# Interface mutations in a nanobody designed against an XdhC family protein

Target, an XdhC family protein from unclassified Acidobacteriota: MPDLIDRELERCRRDGEAVALARIREGPRAGARLLVWPGGQALGDLGEPRLNQRVALYAEGLLVRGGTERKLFEVPGGEIAVETAVYRPEDAAGSARRDAPEDAAEAG

Starting nanobody (VHH): QVQLVETGGGLVQAGGSLRLSCAASGNTYGILLMGWYRQAPGKQRELVAAIFRGGNTIYADSVQGRFTISRDNAKNAVYLQMNSLTPEDTAVYFCNADVYRGPDDLDILDYWGQGTQVTVSS

The predicted pose of the binder on its target:
């Protein structure tokens, strides 16, 4: 079953809303996700509240630039790599990878 | 407001060296993580090297042993010494920094430079 983030991604795609999806690909928090809208509202949890706010602010900047980036964030005890991808109606309409498996919700 | 300004990019032959510099200007309460990322055409921006406030460093596997990152806290600057360059190193290199904007950890912002082109020819 799709979770809340997956449902919101589908709604954003359907409604033509730009959104950024941040996720952790490796380490103890692998699989954690944060969805960020222009204006800074966010849904999800990367596992540390201070990280959520920092990633949301970074993702607002990426929403302007577009694309996909992997950034290291310094946290207590080390670092966390966060991959953030921007989904825009324009990008989705022109991409062969539109709604492809890497970011899409999957029925479980 | 903080600005990151990169210098040192250019054209170099394979086997050569370049040194990239990035200086932060503007109001800061200190700089945490600084690093270099690169993006080749059609590829995602990827980490090259990072250096933490405490001095620890991280390198991408593809540059380990060839590139050296360092920082100068007095100048709020980070450097990337790039040796034994190959055409696969061709990319736009971006400076990145996590910067304190106030006396509290809660006021940390992420900044990027405009990028500097590095081209390595055969």
């Amino acid at each position: 079953m799709p979770d809340l983030i997956d449902r919101e991604l589908e709604r954003c795609r359907r409604d033509g809303e730009a959104v950024a999806l941040a996720r952790i690909r490796e380490g103890p928090r692998a699989g954690a996700r944060l969805l960020v809208w222009p204006g800074g509202q966010a849904l999800g949890d990367l596992g540390e509240p201070r990280l959520n706010q920092r990633v949301a602010l970074y993702a607002e900047g990426l929403l302007v630039r577009g694309g996909t980036e992997r950034k290291l964030f310094e946290v207590p005890g080390g670092e966390i790599a966060v991959e953030t991808a921007v989904y825009r109606p324009e990008d989705a309409a022109g991409s062969a990878r539109r709604d492809a498996p890497e970011d899409a919700a999957e029925a479980g | 407001q903080v600005q990151l300004v990169e210098t040192g990019g250019g054209l170099v032959q394979a086997g050569g060296s370049l040194r990239l510099s990035c200086a932060a200007s503007g109001n800061t309460y200190g700089i945490l993580l600084m690093g270099w990322y690169r993006q080749a055409p059609g590829k995602q921006r990827e980490l090259v090297a990072a250096i933490f406030r405490g001095g620890n460093t991280i390198y991408a596997d593809s540059v380990q042993g060839r590139f050296t990152i360092s920082r100068d806290n007095a100048k709020n600057a980070v450097y990337l010494q790039m040796n034994s360059l190959t055409p696969e190193d061709t990319a736009v290199y971006f400076c990145n920094a996590d910067v304190y904007r106030g006396p509290d950890d809660l006021d940390i912002l992420d900044y990027w430079g405009q990028g500097t082109q590095v081209t390595v020819s055969s």

The site combined a target strand, running through K71, L72 and E74, with a helix bearing R50 and R54. The nanobody's CDR3 faced the basic residues, CDR2 faced the acidic E74 and E79, and CDR1 and the framework lay against the strand. Numbering is sequential along each chain, and all mutations are in the binder. Every structure and binding effect here was computed and would need experimental confirmation.

## Contacts along the target strand

N96R replaced a CDR3 asparagine that hydrogen-bonded to target K71. The change decreased the binder's predicted affinity, and the starting design was kept. No reliable pose emerged, possibly because a long, positive side chain was a poor neighbor for the lysine.

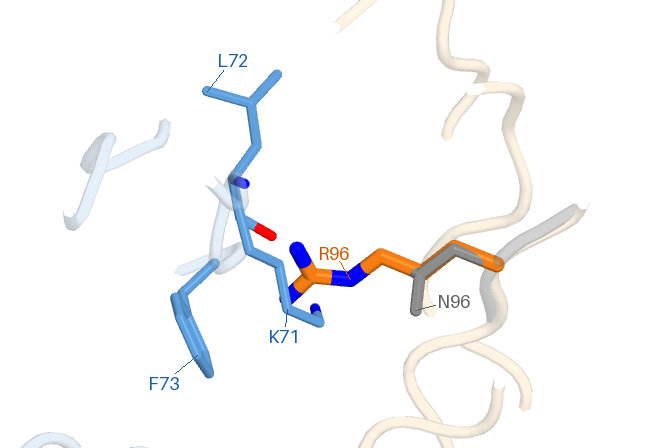
N96R overlaid on the earlier pose near target K71, L72 and F73, with the old side chain gray, the new one orange and target residues blue. Dashes in these pictures mark polar contacts in a single prediction; the description keeps to bonds found in a majority of the models.

L33K/F52H/I108P altered all three CDRs. L33 had packed on target L72 and F52 on target E74 and E79, while I108 grazed target R54 and L57. The result was a worse predicted binder, with an uncertain pose. Placing a charge beside L72 may have been costly, although the mutations were not separated.

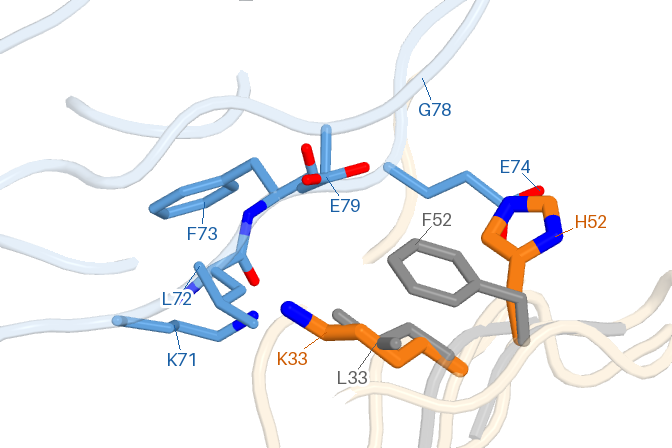
L33K and F52H overlaid on the earlier pose near target K71, L72, E74 and E79.

L33V/F52N/I108V put smaller residues at the same three contacts. Modelled binding deteriorated relative to the starting design. The variant could not be placed reliably, and the combined loss of packing surface was a plausible cause.

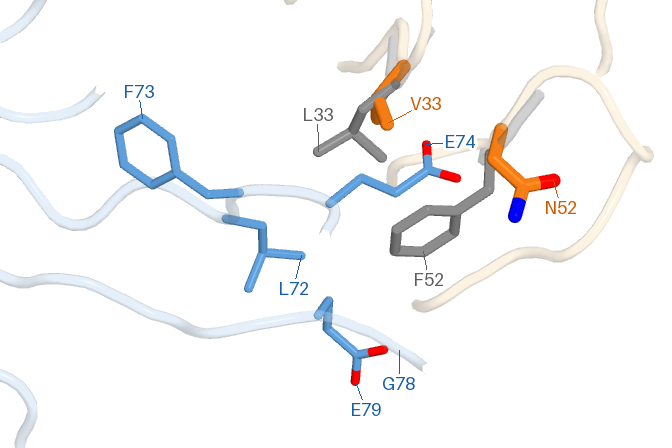
L33V and F52N overlaid on the earlier pose near target L72, E74 and E79.

A50N/D98G changed a CDR2 alanine at the edge of target L72 and a CDR3 aspartate that formed salt bridges with target R54 and K71. With these mutations, the computed association seemed to weaken, and the pose was unresolved. Glycine could make neither salt bridge, though a polar asparagine beside L72 may also have contributed.

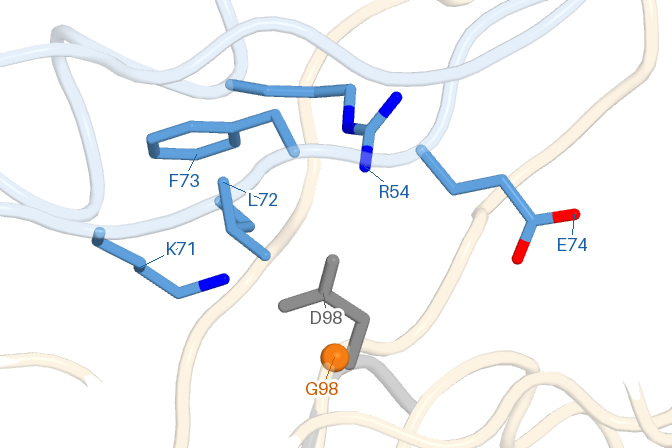
D98G overlaid on the earlier pose near target R54 and K71.

L33A alone shortened the CDR1 side chain that rested on target L72. It probably left the binder holding the target less tightly, according to the prediction. No dependable pose was found, suggesting that a methyl group was too small to cover the target leucine.

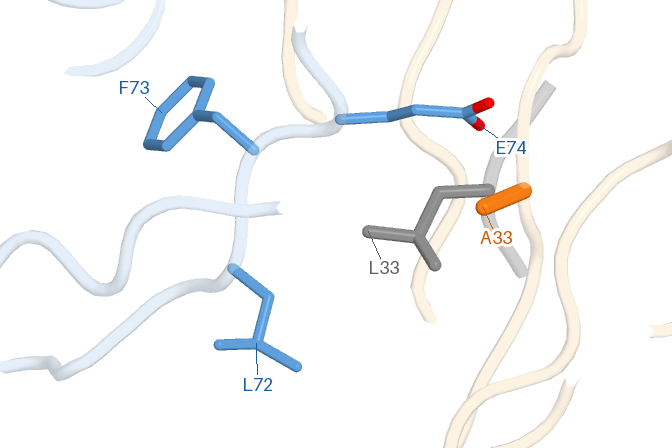
L33A overlaid on the earlier pose near target L72, F73 and E74.

## The CDR3 aspartates and CDR1

D110N neutralized a CDR3 residue that packed against target K71 and formed a salt bridge with it. This lowered the predicted affinity and left the pose uncertain. Because asparagine is nearly the same size as aspartate, the lost charge was the likeliest explanation.

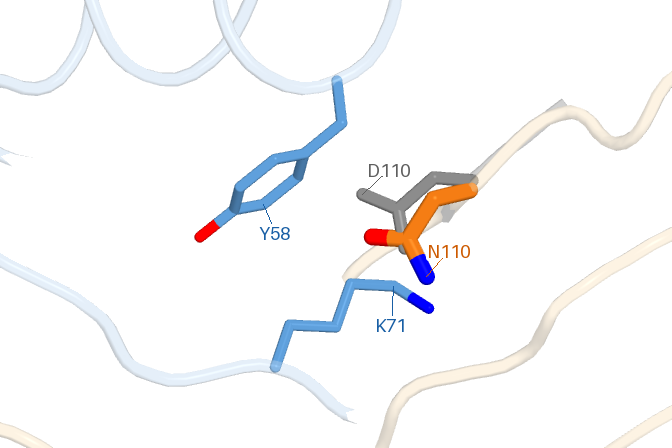
D110N overlaid on the earlier pose near target Y58 and K71.

D98G/D110W replaced both aspartates that paired with target K71, one of which also reached target R54. The variant was a worse binder in the model and had no well-defined pose. The bulk of tryptophan apparently could not make up for the missing charge pairs.

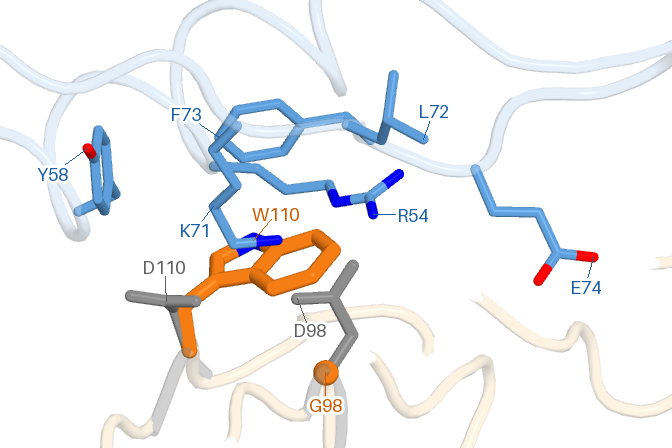
D98G and D110W overlaid on the earlier pose near target R54, Y58 and K71.

T28I/L33A changed two CDR1 residues: T28, which had no persistent target contact, and L33, which packed on target L72. Predicted binding fell below that of the starting design, still the best design so far. The pose was again unreliable, and isoleucine at 28 did not appear to offset the shortened side chain at 33.

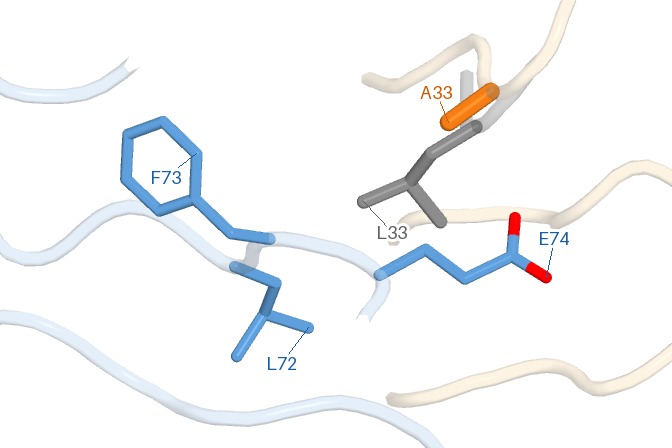
L33A near target L72, F73 and E74.

## CDR2 and the charged patches

I58R replaced a CDR2 isoleucine that packed on target L72 and E79. With this mutation, the modelled association seemed to improve, and the variant became the best design so far. The binder's R58 still packed on L72 and added salt bridges with target E26 and E79. Arginine probably suited this boundary because its aliphatic stem could lie on the leucine while its charged tip reached the glutamates.

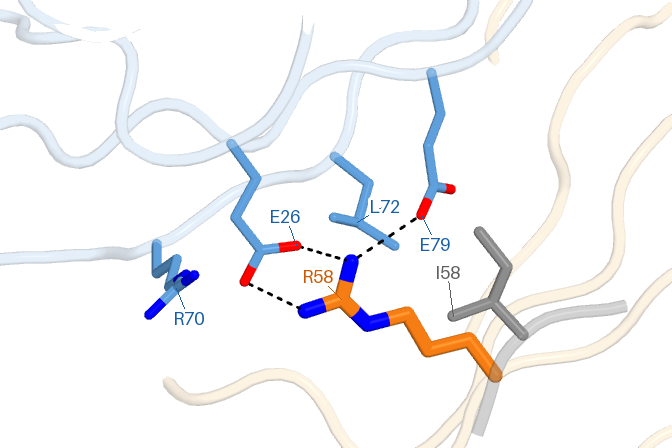
I58R near target E26, R70, L72 and E79.

F52D/R58L/D98N changed that arginine, the phenylalanine packed on target E74 and E79, and D98, which now hydrogen-bonded to the backbone of target E74 as well as bridging target R54 and K71. The variant was predicted to bind far less tightly and was dropped. No credible pose was obtained. Two sets of salt bridges had been removed and an acid placed beside two glutamates, and any of these could have contributed.

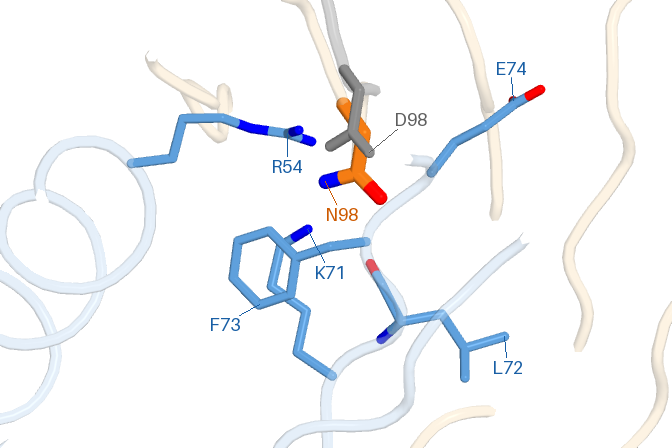
D98N overlaid on the earlier pose near target R54, K71 and E74.

D98P alone replaced the aspartate that engaged target R54, K71 and the E74 backbone. It sharply decreased the computed affinity, and the pose could not be established. Like the glycine and asparagine tried here, proline lacks the negative charge, and its ring may also have distorted the backbone.

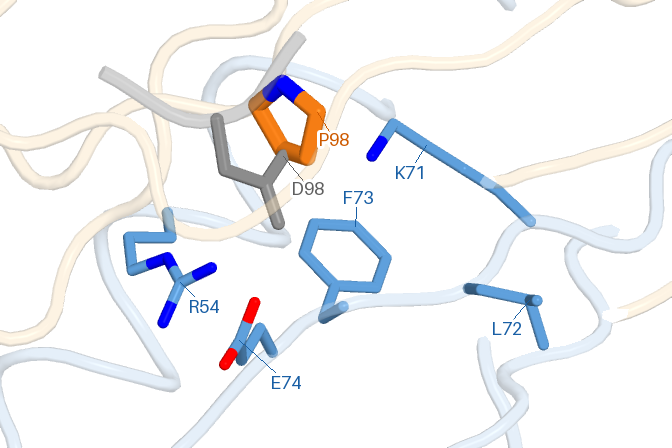
D98P overlaid on the earlier pose near target R54, K71 and E74.

## CDR3 and the flanks of the site

Y100R/L106P changed two CDR3 residues, of which only L106 made a steady contact, packing on target R50. The outcome was a better predicted binder, and both mutations were carried forward. The pose shifted, with P106 still on R50 and R100 making no lasting contact. The contacts did not explain the gain, though proline may have stiffened the loop favorably.

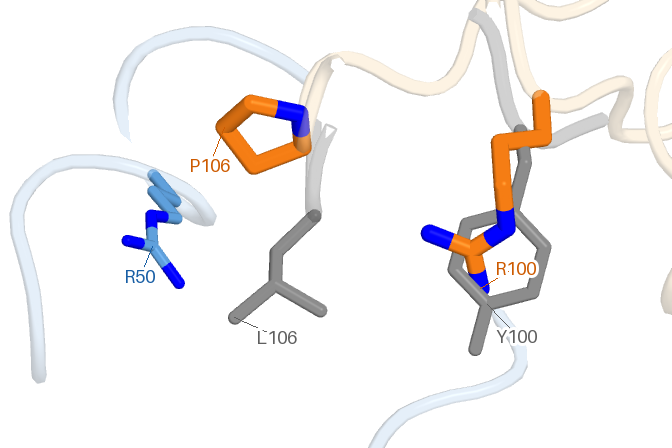
L106P and Y100R, with target R50.

R53H altered a CDR2 residue that only brushed target E74. Predicted binding deteriorated markedly against the best design so far, so arginine was retained. The pose moved, and H53 touched E74 just as lightly, leaving the large loss unexplained by this contact.

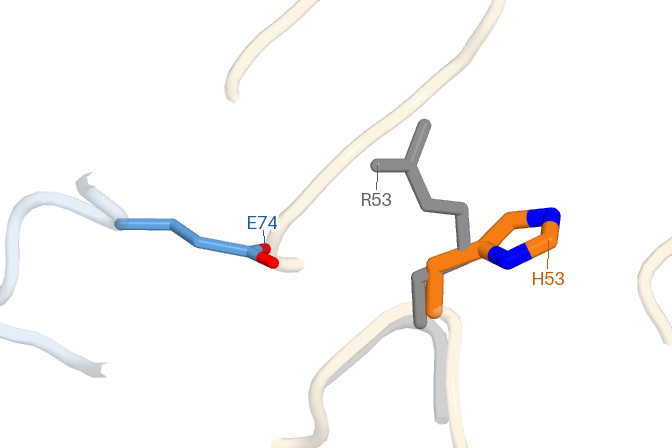
R53H beside target E74.

R58I/R100Y/L109Y restored two starting residues and enlarged a CDR3 leucine that skimmed target L57. In the best design so far, binder R58 bridged target E26 and packed on target L72, while R100 had no stable contact. With the three mutations, the computed association seemed to deteriorate greatly. In a shifted pose, I58 packed on target L72 and E79, Y109 packed on L57, and Y100 remained unengaged. The lost salt bridge may have outweighed the added packing.

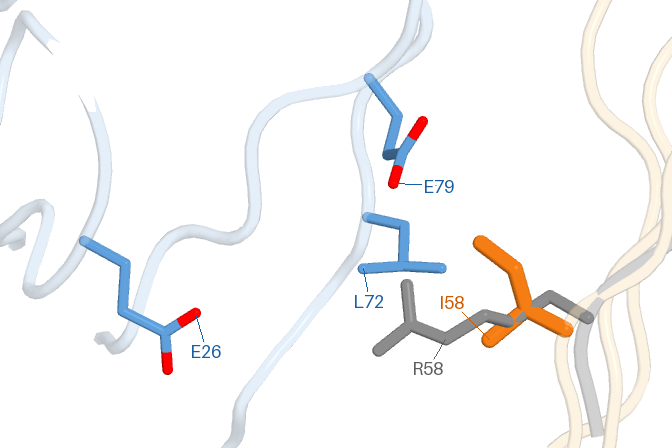
R58I near target E26, L72 and E79.

## The residues around target L72 and E74

L33I/R53L/R58I/P106L altered four positions. L33 had packed on target L72 and F73, with a backbone hydrogen bond to target E74, which R53 barely reached. R58 had engaged target E26 and L72, and P106 target R50. The prediction was for much looser binding. As the pose shifted, I33 packed on L72 and E74 and kept its hydrogen bond, while L53 and L106 made the same contacts as their predecessors. I58 packed only on target E79, so the missing salt bridge was again a candidate cause.

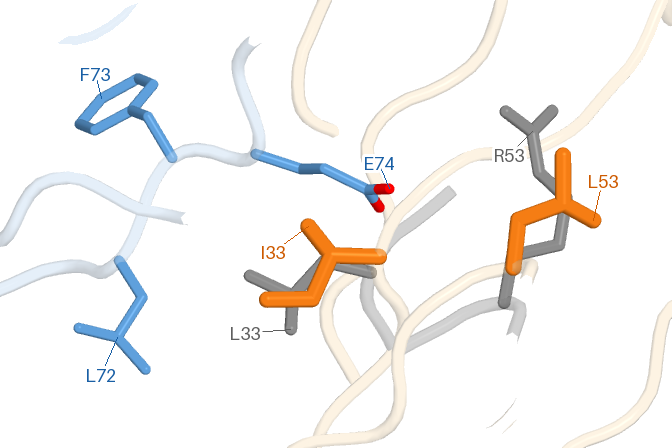
L33I and R53L near target L72, F73 and E74.

R58I alone removed the arginine that paired with target E26 and lay on target L72. This greatly decreased the predicted affinity, and R58 stayed. Isoleucine packed on target L72 and E79 but could form no salt bridge, supporting the inference that the charge mattered. This mutation could by itself account for the losses in the two preceding variants.

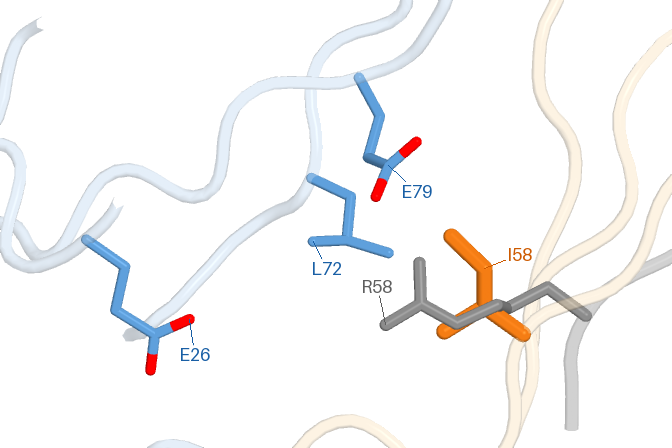
R58I near target E26, L72 and E79.

L33I/R53S/G102S changed the leucine that lay on target L72 and F73, the arginine grazing target E74, and a CDR3 glycine without steady contacts. The variant was a better binder in the model and became the best design so far. The pose shifted, and I33 packed on L72 and E74, retaining the backbone hydrogen bond to E74. S53 hydrogen-bonded to E74 through both backbone and side chain, while S102 stayed clear of the target. A small hydroxyl donor may have fitted beside the glutamate better than larger residues did, but its effect was not isolated.

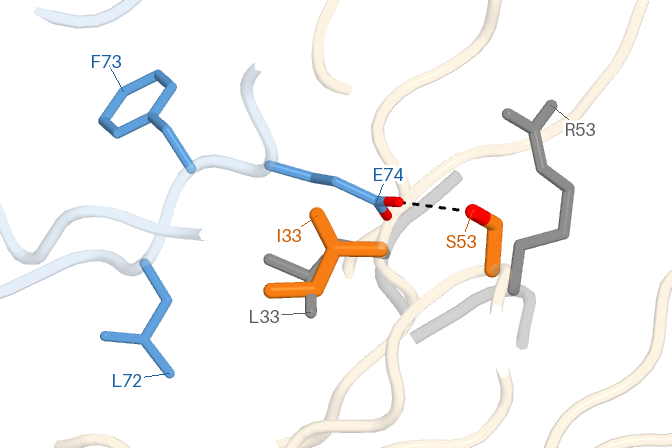
L33I and R53S near target L72, F73 and E74.

## The CDR2 turn and the target helix

G54S/N56S/D107L/L109Y changed two residues each in CDR2 and CDR3. Binder G54 had only grazed target E74 and L109 target L57, while N56 and D107 lacked persistent contacts. Computed binding improved over the best design so far, and all four mutations were kept. L107 now packed on target Q53 and Y109 on L57, whereas the serines added no contacts. Binder R58 regained its salt bridge with target E79, and D110 stopped packing on target K71. Broader coverage of the helix was a plausible contributor, although no single mutation could be credited.

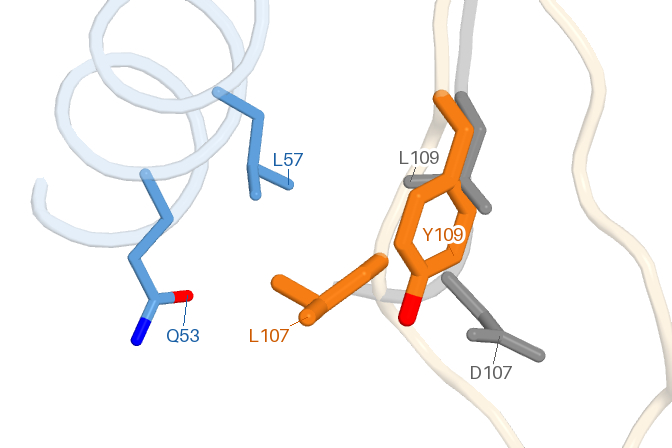
D107L and L109Y near target Q53 and L57.

## The complex and the target's preferences

That variant was the best overall, with a confidently modelled interface and far better predicted binding than the starting design.

Final nanobody: QVQLVETGGGLVQAGGSLRLSCAASGNTYGILIMGWYRQAPGKQRELVAAIFSSGSTRYADSVQGRFTISRDNAKNAVYLQMNSLTPEDTAVYFCNADVRRSPDDPLIYDYWGQGTQVTVSS

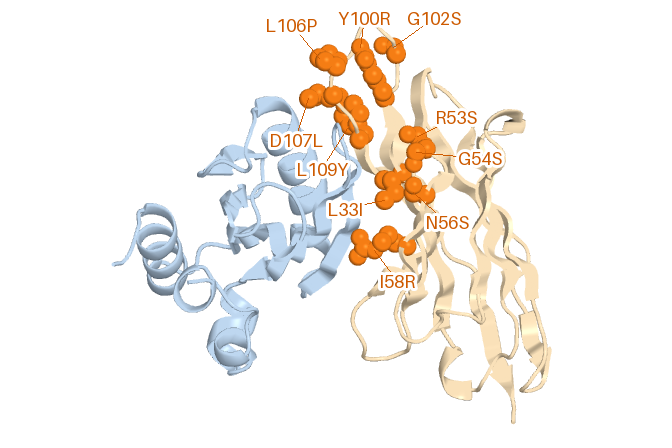
The whole final complex, with the target pale blue, the binder pale orange and side chains that differ from the start shown as orange spheres.

The predictions favored charge matching on both sides of target L72, most clearly through arginine at binder position 58 for target E26 and E79, and aspartate at 98 for target R54 and K71. L72 itself was covered by leucine or isoleucine at binder position 33, together with framework L47 and the stem of R58. Framework Y37, never varied, hydrogen-bonded to its backbone.

The best design also paired binder F52 and a small hydrogen-bonding S53 with target E74, and laid P106, L107, I108 and Y109 along target R50, Q53, R54 and L57. Support for these choices came mostly from combined mutations. Binder N96 and D110 were preferred to the replacements tried in the starting design, although neither retained its contact with target K71 in the final model.

The predictions argued against shrinking binder position 33, removing the charge at 58 or 98, and placing histidine at 53, arginine at 96 or asparagine at 110.